# Minibinder variants against a DUF2634 domain-containing protein

A phenylalanine on a helix, with a leucine one turn away and a strand running alongside, marks this site on a DUF2634 domain-containing protein from Bacillaceae. The binder is a helical minibinder of 66 residues. Structures and effects alike are computed, not measured, with each effect reflecting a model's assessment of the predicted interface.

Target sequence: MYMKNLYINPATNDIELDMQNGFKMIEGSDELVQAVAVAFKTAKGSWFLNPKHGFDRTTVQVKQYDESLVTNALFETALQDERVENIQDITFDYNKEHRKLSVDFKFTEKETGDVLEGRV

Starting binder sequence: SNVPEMIARRIDEATTLEEAVRAAKEILKKYEDDDDAKIYAFNAYALIAQKFGISFEEAARLVQSN

Predicted complex (target, then binder):
């Protein structure tokens, strides 16, 4: 399936302008990697029309998080996109002082069988 | 080997929740001693939950039960 969307700069979490084409766009497998990354950055429940979309941040907003519970939430988030067939690997690091979650992810795209990877 | 892919394909082929749970149990038992056994289990739980409209926790309970 051919997908095209606005590019989101991972450092700023904002869209960008392409000097020649207006808004910078992203497509193909790079777009899918971005979509999964954005899902991890989206608080579950923050979308009124789709409150199940995103990552359940309550799993890390605790005194001492359970690694398995956080991992469960990450798997659920990544597999919300129907183009994701399976998860090859997910690892995370949570910095409680700065409330920052870093995720490395690797998954198989359903239509192509390609293994894609990204970082948030 | 690509065990997550095998799990995904077996669950995709399943037409009932019972069939998907049985397939997951078979694969997870076969590879239970692998270093990545947790990743295999998480794939099974999430994929069953998504396909059959149940919670991740319910899928895990079903796959882990006798």
């Amino acid at each position: 399936m051919y997908m095209k969307n606005l590019y989101i700069n991972p450092a700023t979490n904002d869209i960008e302008l392409d000097m020649q084409n207006g808004f910078k766009m992203i497509e193909g497998s790079d777009e899918l990697v971005q979509a999964v990354a954005v899902a991890f950055k989206t608080a579950k429940g923050s979308w009124f029309l789709n409150p199940k979309h995103g990552f359940d941040r309550t799993t890390v907003q605790v005194k001492q998080y359970d690694e398995s519970l956080v991992t469960n939430a990450l798997f659920e988030t990544a597999l919300q996109d129907e183009r994701v067939e399976n998860i090859q690997d997910i690892t995370f690091d949570y910095n409680k002082e700065h409330r920052k979650l870093s995720v490395d992810f690797k998954f198989t795209e359903k239509e192509t069988g390609d293994v894609l990877e990204g970082r948030v | 080997s690509n065990v997550p892919e095998m799990i995904a394909r077996r669950i995709d082929e399943a037409t009932t929740l019972e069939e998907a749970v049985r397939a997951a149990k078979e694969i997870l038992k076969k590879y239970e001693d692998d270093d990545d056994a947790k990743i295999y289990a998480f794939n099974a739980y999430a994929l069953i939950a998504q396909k059959f409209g149940i919670s991740f926790e319910e899928a895990a309970r079903l796959v882990q039960s006798n």

Each round mutates the working design, the best variant so far, and is compared with it.

## Binder helices 1 and 3 along the target's strand and helix

Round 1 makes Ile39→His in binder helix 3, which is disfavored by the calculation. Ile39 only grazes target Phe75 and strand residues Ile87 to Asp89, yet the histidine variant has no reliably predicted binding mode. A polar ring may suit this partly nonpolar spot poorly.

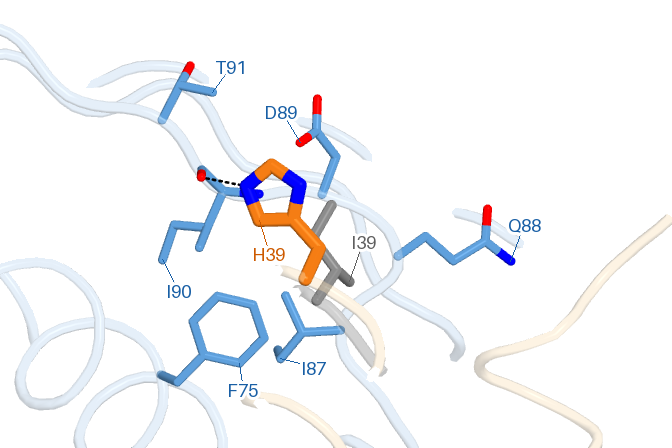
Ile39→His near target Phe75 and Ile87 to Thr91, with the old side chain gray, the new one orange and target residues blue. Throughout, dashed lines are the polar contacts of just the one model drawn; only those that persist from model to model count as bonds in the text.

In round 2, Asn43→Leu in helix 3 underperforms in silico. Asn43 rests against target Ile87 and hydrogen-bonds to its backbone. Leucine is similar in size but cannot make that bond, which may be why the complex becomes uncertain.

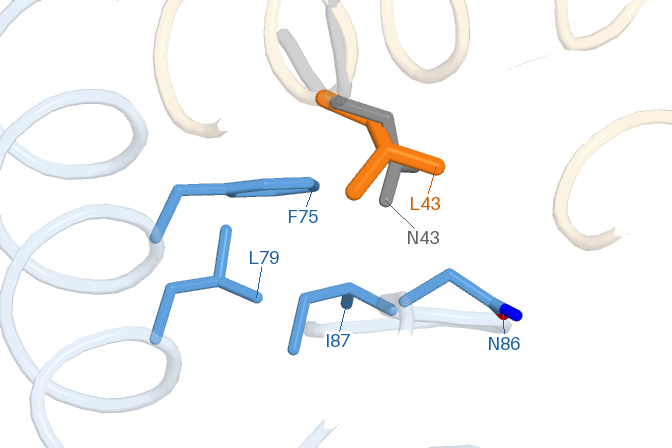
Asn43→Leu, overlaid on the earlier design's pose, with target Phe75, Leu79, Asn86 and Ile87.

Round 3 introduces Pro4→Tyr in helix 1, and the variant is less likely to bind, by the model. The compact proline sits against target Asn86, whereas with tyrosine no dependable placement emerges. The larger ring may not fit so close to the strand.

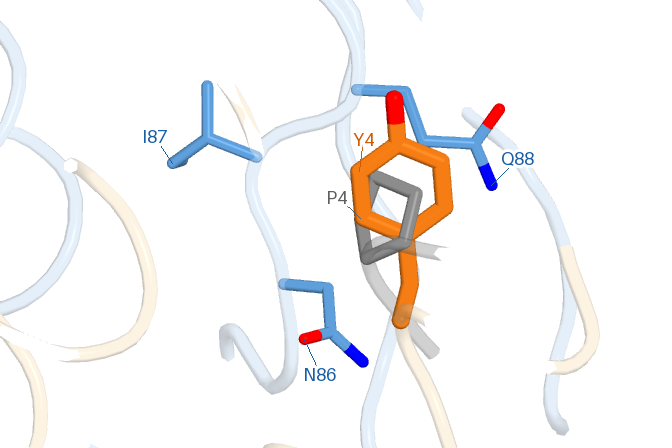
Pro4→Tyr beside target Asn86, Ile87 and Gln88.

Ile39→Tyr, in round 4, is predicted to be damaging. Isoleucine's glancing contact with target Phe75 and the strand gives way to a poorly defined complex. Together with the histidine result, this suggests that rings are awkward here.

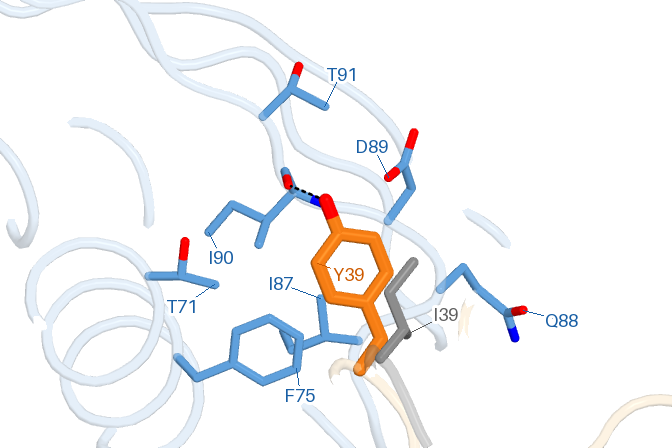
Ile39→Tyr with target Thr71, Phe75 and Ile87 to Thr91.

The calculation disfavors round 5, Gln50→Tyr in helix 3. Gln50 hydrogen-bonds to the backbone of target Leu79, and the variant cannot be placed with confidence. A rigid phenol probably cannot present its polar group where the flexible amide does.

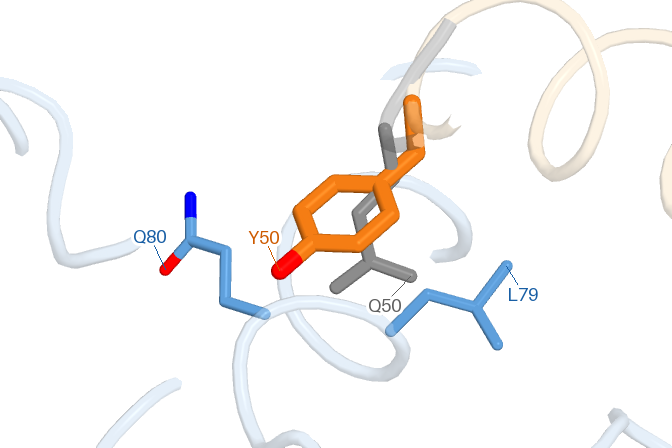
Gln50→Tyr beside target Leu79 and Gln80.

Round 6 makes Glu5→Asn in helix 1, which is strongly favored by the calculation. Glu5 holds a negative charge close to target Glu85, whereas neutral Asn5 hydrogen-bonds to target Asn86 and Thr108. Binder Ile39 and Asn43 also gain packing against target Phe75. Replacing repulsion with hydrogen bonds plausibly seats the whole binder better. This variant replaces the start as the working design.

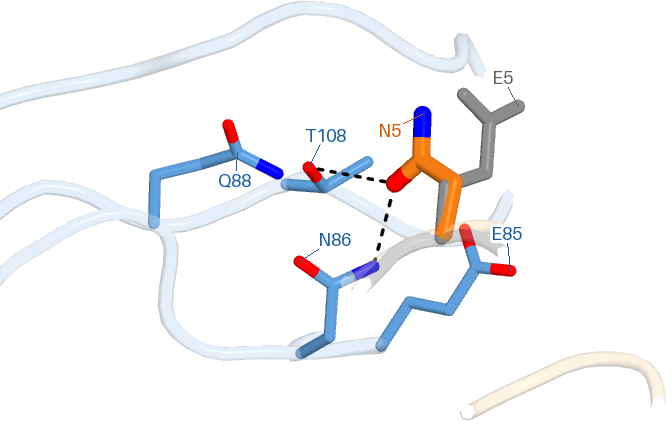
Glu5→Asn among target Glu85, Asn86, Gln88 and Thr108.

## The target's helical face and its surroundings

In round 7, Phe42→Ile in helix 3 is predicted to be severely damaging. Phe42 lies across target Ser68, Thr71 and Phe75, while the isoleucine variant finds no convincing position. Branching next to the backbone may fit poorly between the two helices.

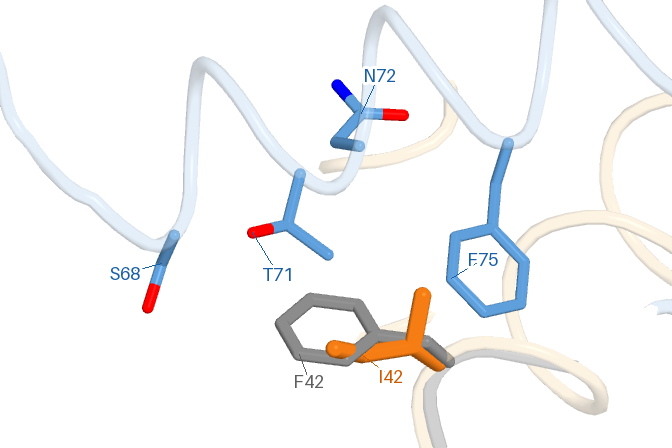
Phe42→Ile, overlaid on the earlier design's pose, with target Ser68, Thr71, Asn72 and Phe75.

Round 8 pairs Gln50→Ala with Phe56→Leu in helix 4 and underperforms by a wide margin in silico. Ala50 loses the backbone hydrogen bond to target Leu79 and scarcely reaches that residue. Leu56 keeps the phenylalanine's contact with target Asn72 and adds Glu76. The lost bond is a plausible cause, but neither mutation is tested alone.

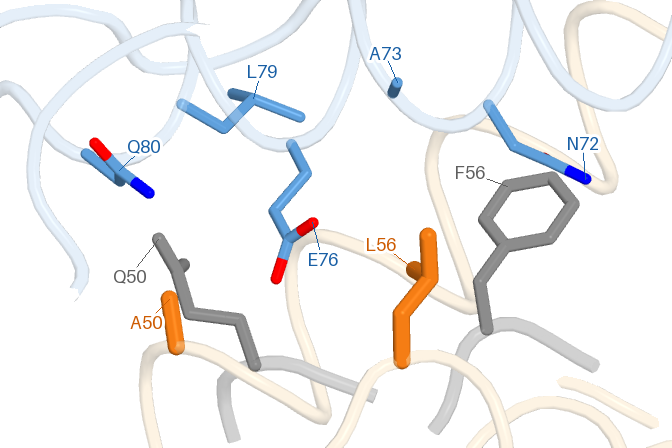
Phe56→Leu and Gln50→Ala with target Asn72, Glu76, Leu79 and Gln80.

Ala8→Lys in helix 1 and Gln50→Ile, combined in round 9, make the design far less likely to bind, by the model. Ala8 normally touches target Glu85 and Gln50 bonds to the Leu79 backbone, but the variant's contacts cannot be assigned reliably. Lysine might crowd the strand despite its complementary charge, and isoleucine has no side-chain donor. Either could be responsible.

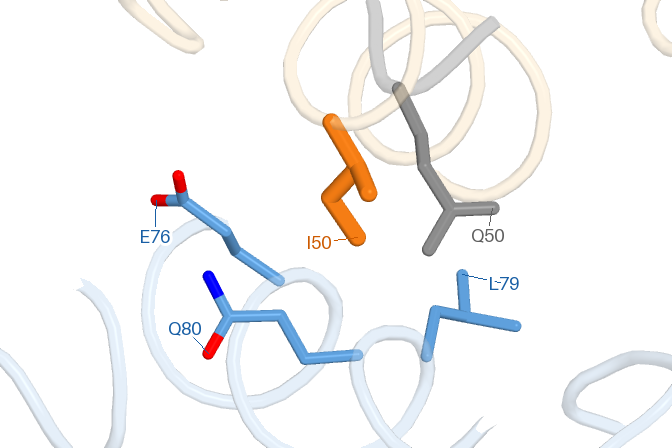
Gln50→Ile near target Glu76, Leu79 and Gln80.

Round 10 combines Ile39→Leu and Ala46→Leu, both in helix 3, and is strongly disfavored by the calculation. Both original residues lie against target Phe75, and the double mutant has no well-defined binding mode. Added bulk at position 46 or altered branching at 39 may spoil the fit around the ring.

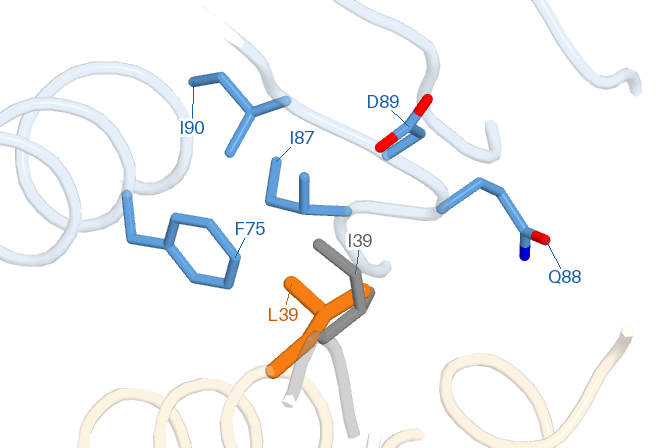
Ile39→Leu with target Phe75 and Ile87 to Ile90.

Round 11 pairs Asn2→His in helix 1 with Gln50→Arg and outperforms the working design in silico. Asn2 hydrogen-bonds to target Gln88, whereas His2 has no persistent partner. Arg50 retains the bond to the target's Leu79 backbone, adds another to the Val84 backbone and lies against Leu79. Binder Ile39 shifts from target Phe75 to Asp89, and Asn43 also leaves Phe75. Arginine's long reach and hydrogen-bond donors may explain the gain, although its effect is not isolated. Both mutations are carried forward.

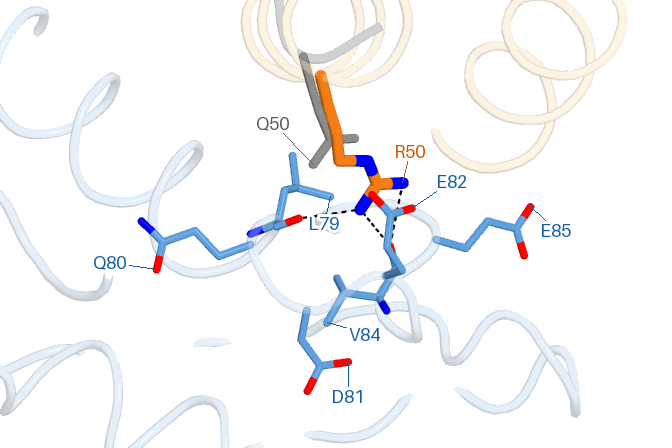
Gln50→Arg with target Leu79, Asp81, Glu82 and Val84.

## Between the target's helix and strand

In round 12, Asp12→Gln in helix 1 together with Asn43→His is predicted to be highly damaging. Asp12 only brushes target Lys110, while Asn43 bonds to the Ile87 backbone. With both replaced, the binder's placement is uncertain. Round 2 makes the loss of Asn43 the likelier cause, without excluding a role for position 12.

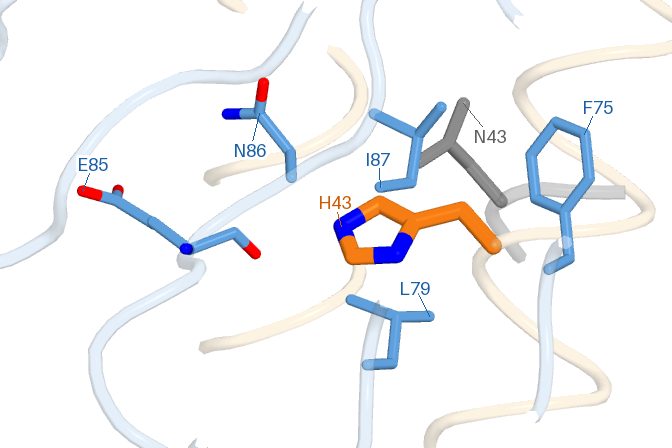
Asn43→His with target Phe75, Leu79 and Glu85 to Ile87.

Round 13 applies Ile39→Tyr to the current working design, and it underperforms in silico. Isoleucine's contact with target Asp89 is exchanged for tyrosine packing against Phe75 and a hydrogen bond to the Ile90 backbone. Binder Asn43 also regains Phe75. These contacts look useful and do not explain the decline.

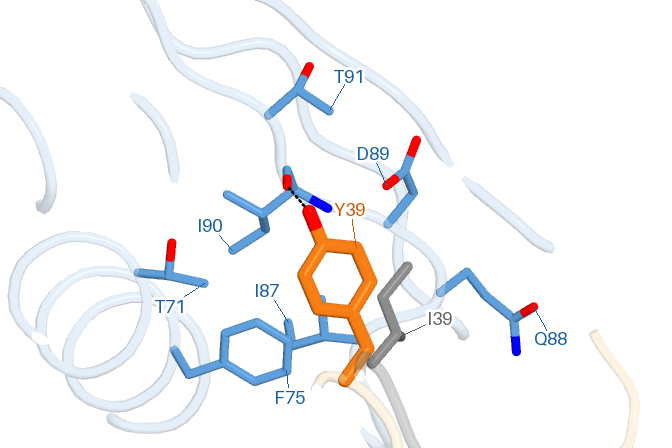
Ile39→Tyr among target Thr71, Phe75, Asp89 and Ile90.

Phe42→Asn, in round 14, is predicted to be advantageous. Phe42 touches target Thr71 and Phe75, and Asn42 keeps only Phe75. However, binder Ile39 regains Phe75 and Ala46 now meets target Leu79. A smaller side chain, without isoleucine's branch beside the backbone, may let helix 3 settle more closely. Asn42 joins the working design.

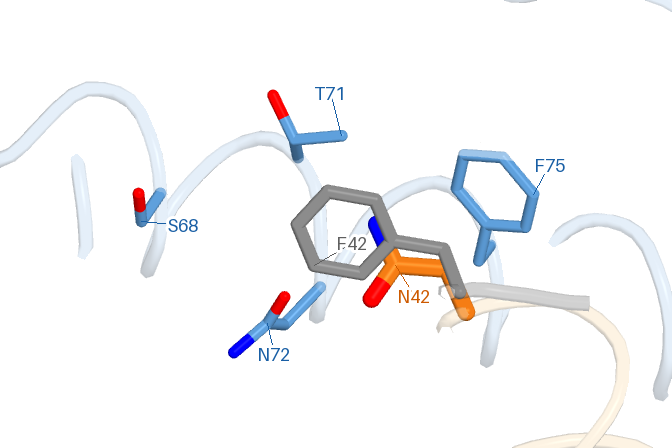
Phe42→Asn facing target Ser68, Thr71, Asn72 and Phe75.

## The binder's amino terminus and helix 3

Round 15 makes Pro4→Gln, which the calculation strongly disfavors. Glutamine still touches target Asn86, and binder Asp12 gains a salt bridge to target Lys110. Meanwhile, Asn5 loses its bond to target Thr108 and Ile39 its contact with Asp89. Like the tyrosine result, this suggests that compact, rigid proline helps position helix 1.

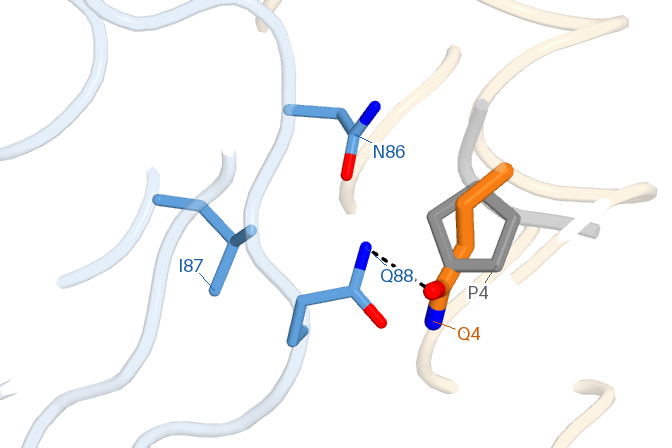
Pro4→Gln beside target Asn86, Ile87 and Gln88.

In round 16, Ser1→Thr in the binder's terminal loop is predicted to be tolerated, with essentially no change. Either residue hydrogen-bonds to target Gln88 through its own backbone, so the added methyl group probably matters little. Ser1 is retained.

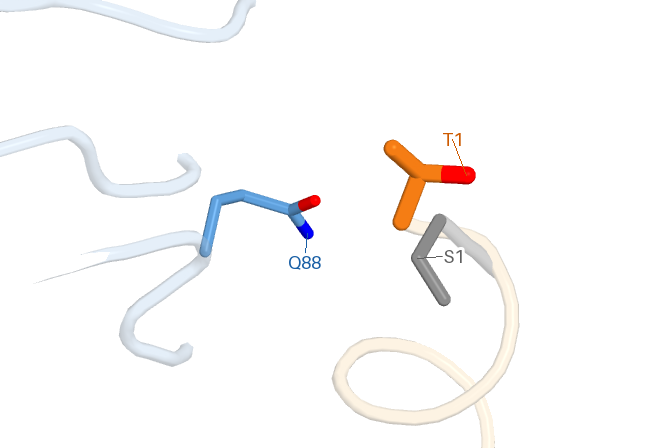
Ser1→Thr beside target Gln88.

Round 17 combines Asn43→Leu and Arg50→Met, leaving the design much less likely to bind, by the model. The original side chains bond to the target backbone, Asn43 at Ile87 and Arg50 at Leu79, Asp81 and Val84. Their nonpolar replacements cannot, which may explain why no trustworthy complex emerges, though each mutation's share is unknown.

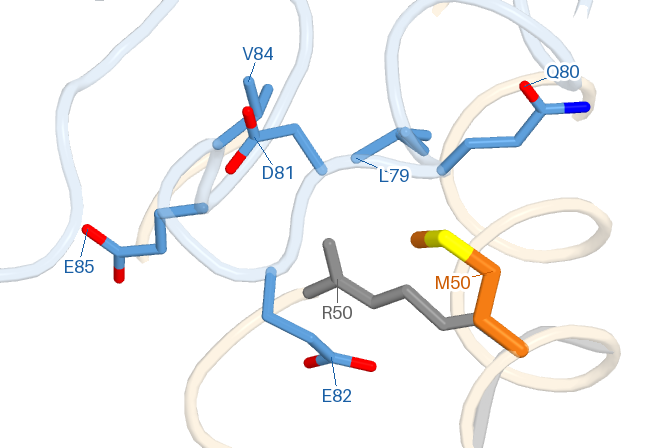
Arg50→Met, overlaid on the earlier design's pose, with target Leu79, Asp81, Glu82 and Val84.

Ile39→Val, in round 18, is about neutral in silico. Valine keeps the contact with target Phe75 and gives up Asp89, suggesting that a compact branched side chain is enough here. The working design keeps Ile39.

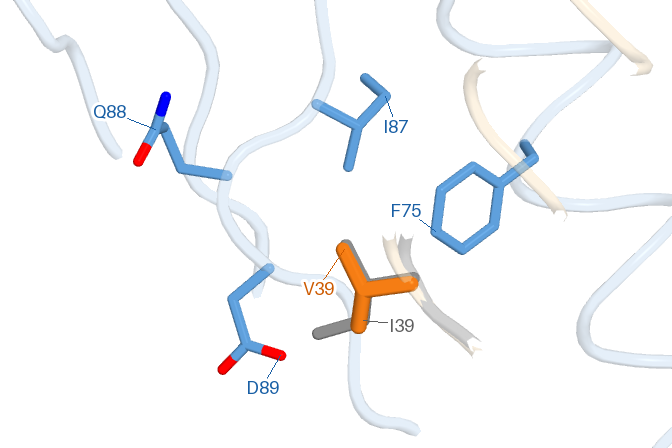
Ile39→Val with target Phe75, Ile87, Gln88 and Asp89.

## The whole interface

The best design overall is that of round 14, carrying Asn2→His, Glu5→Asn, Phe42→Asn and Gln50→Arg. It far outperforms the start in silico, and its interface is predicted with confidence.

Final binder sequence: SHVPNMIARRIDEATTLEEAVRAAKEILKKYEDDDDAKIYANNAYALIARKFGISFEEAARLVQSN

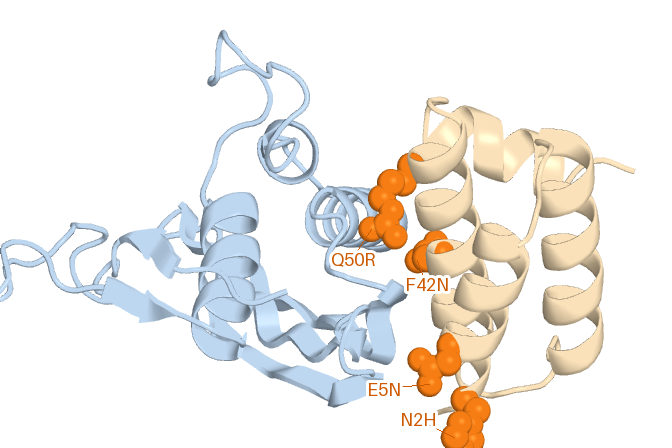
The final complex, with the target pale blue, the binder pale orange and side chains that differ from the start as orange spheres.

The predictions favor a binder that covers target Phe75 and Leu79 with modestly sized side chains and hydrogen-bonds to the nearby backbone. On helix 3, isoleucine or valine at 39, Asn42, Ala46 and Leu47 provide the cover. Asn43 bonds to the target strand at Ile87, and a long donor at 50, arginine in the best design, reaches the backbone of Leu79, Asp81 and Val84. At the margins, binder Lys38 bonds to target Ser68 and Phe56 lies against Asn72 and Glu76, although neither is varied alone.

On helix 1, the predictions favor proline at 4 against target Asn86 and a neutral amide at 5 that reaches Asn86 and Thr108. They disfavor a negative charge near target Glu85, larger residues at 4, rings at 39, isoleucine at 42, leucine at 43 and tyrosine at 50. Nonpolar residues at 50 and added bulk at 8 or 46 also appear in disfavored variants, but only alongside other mutations.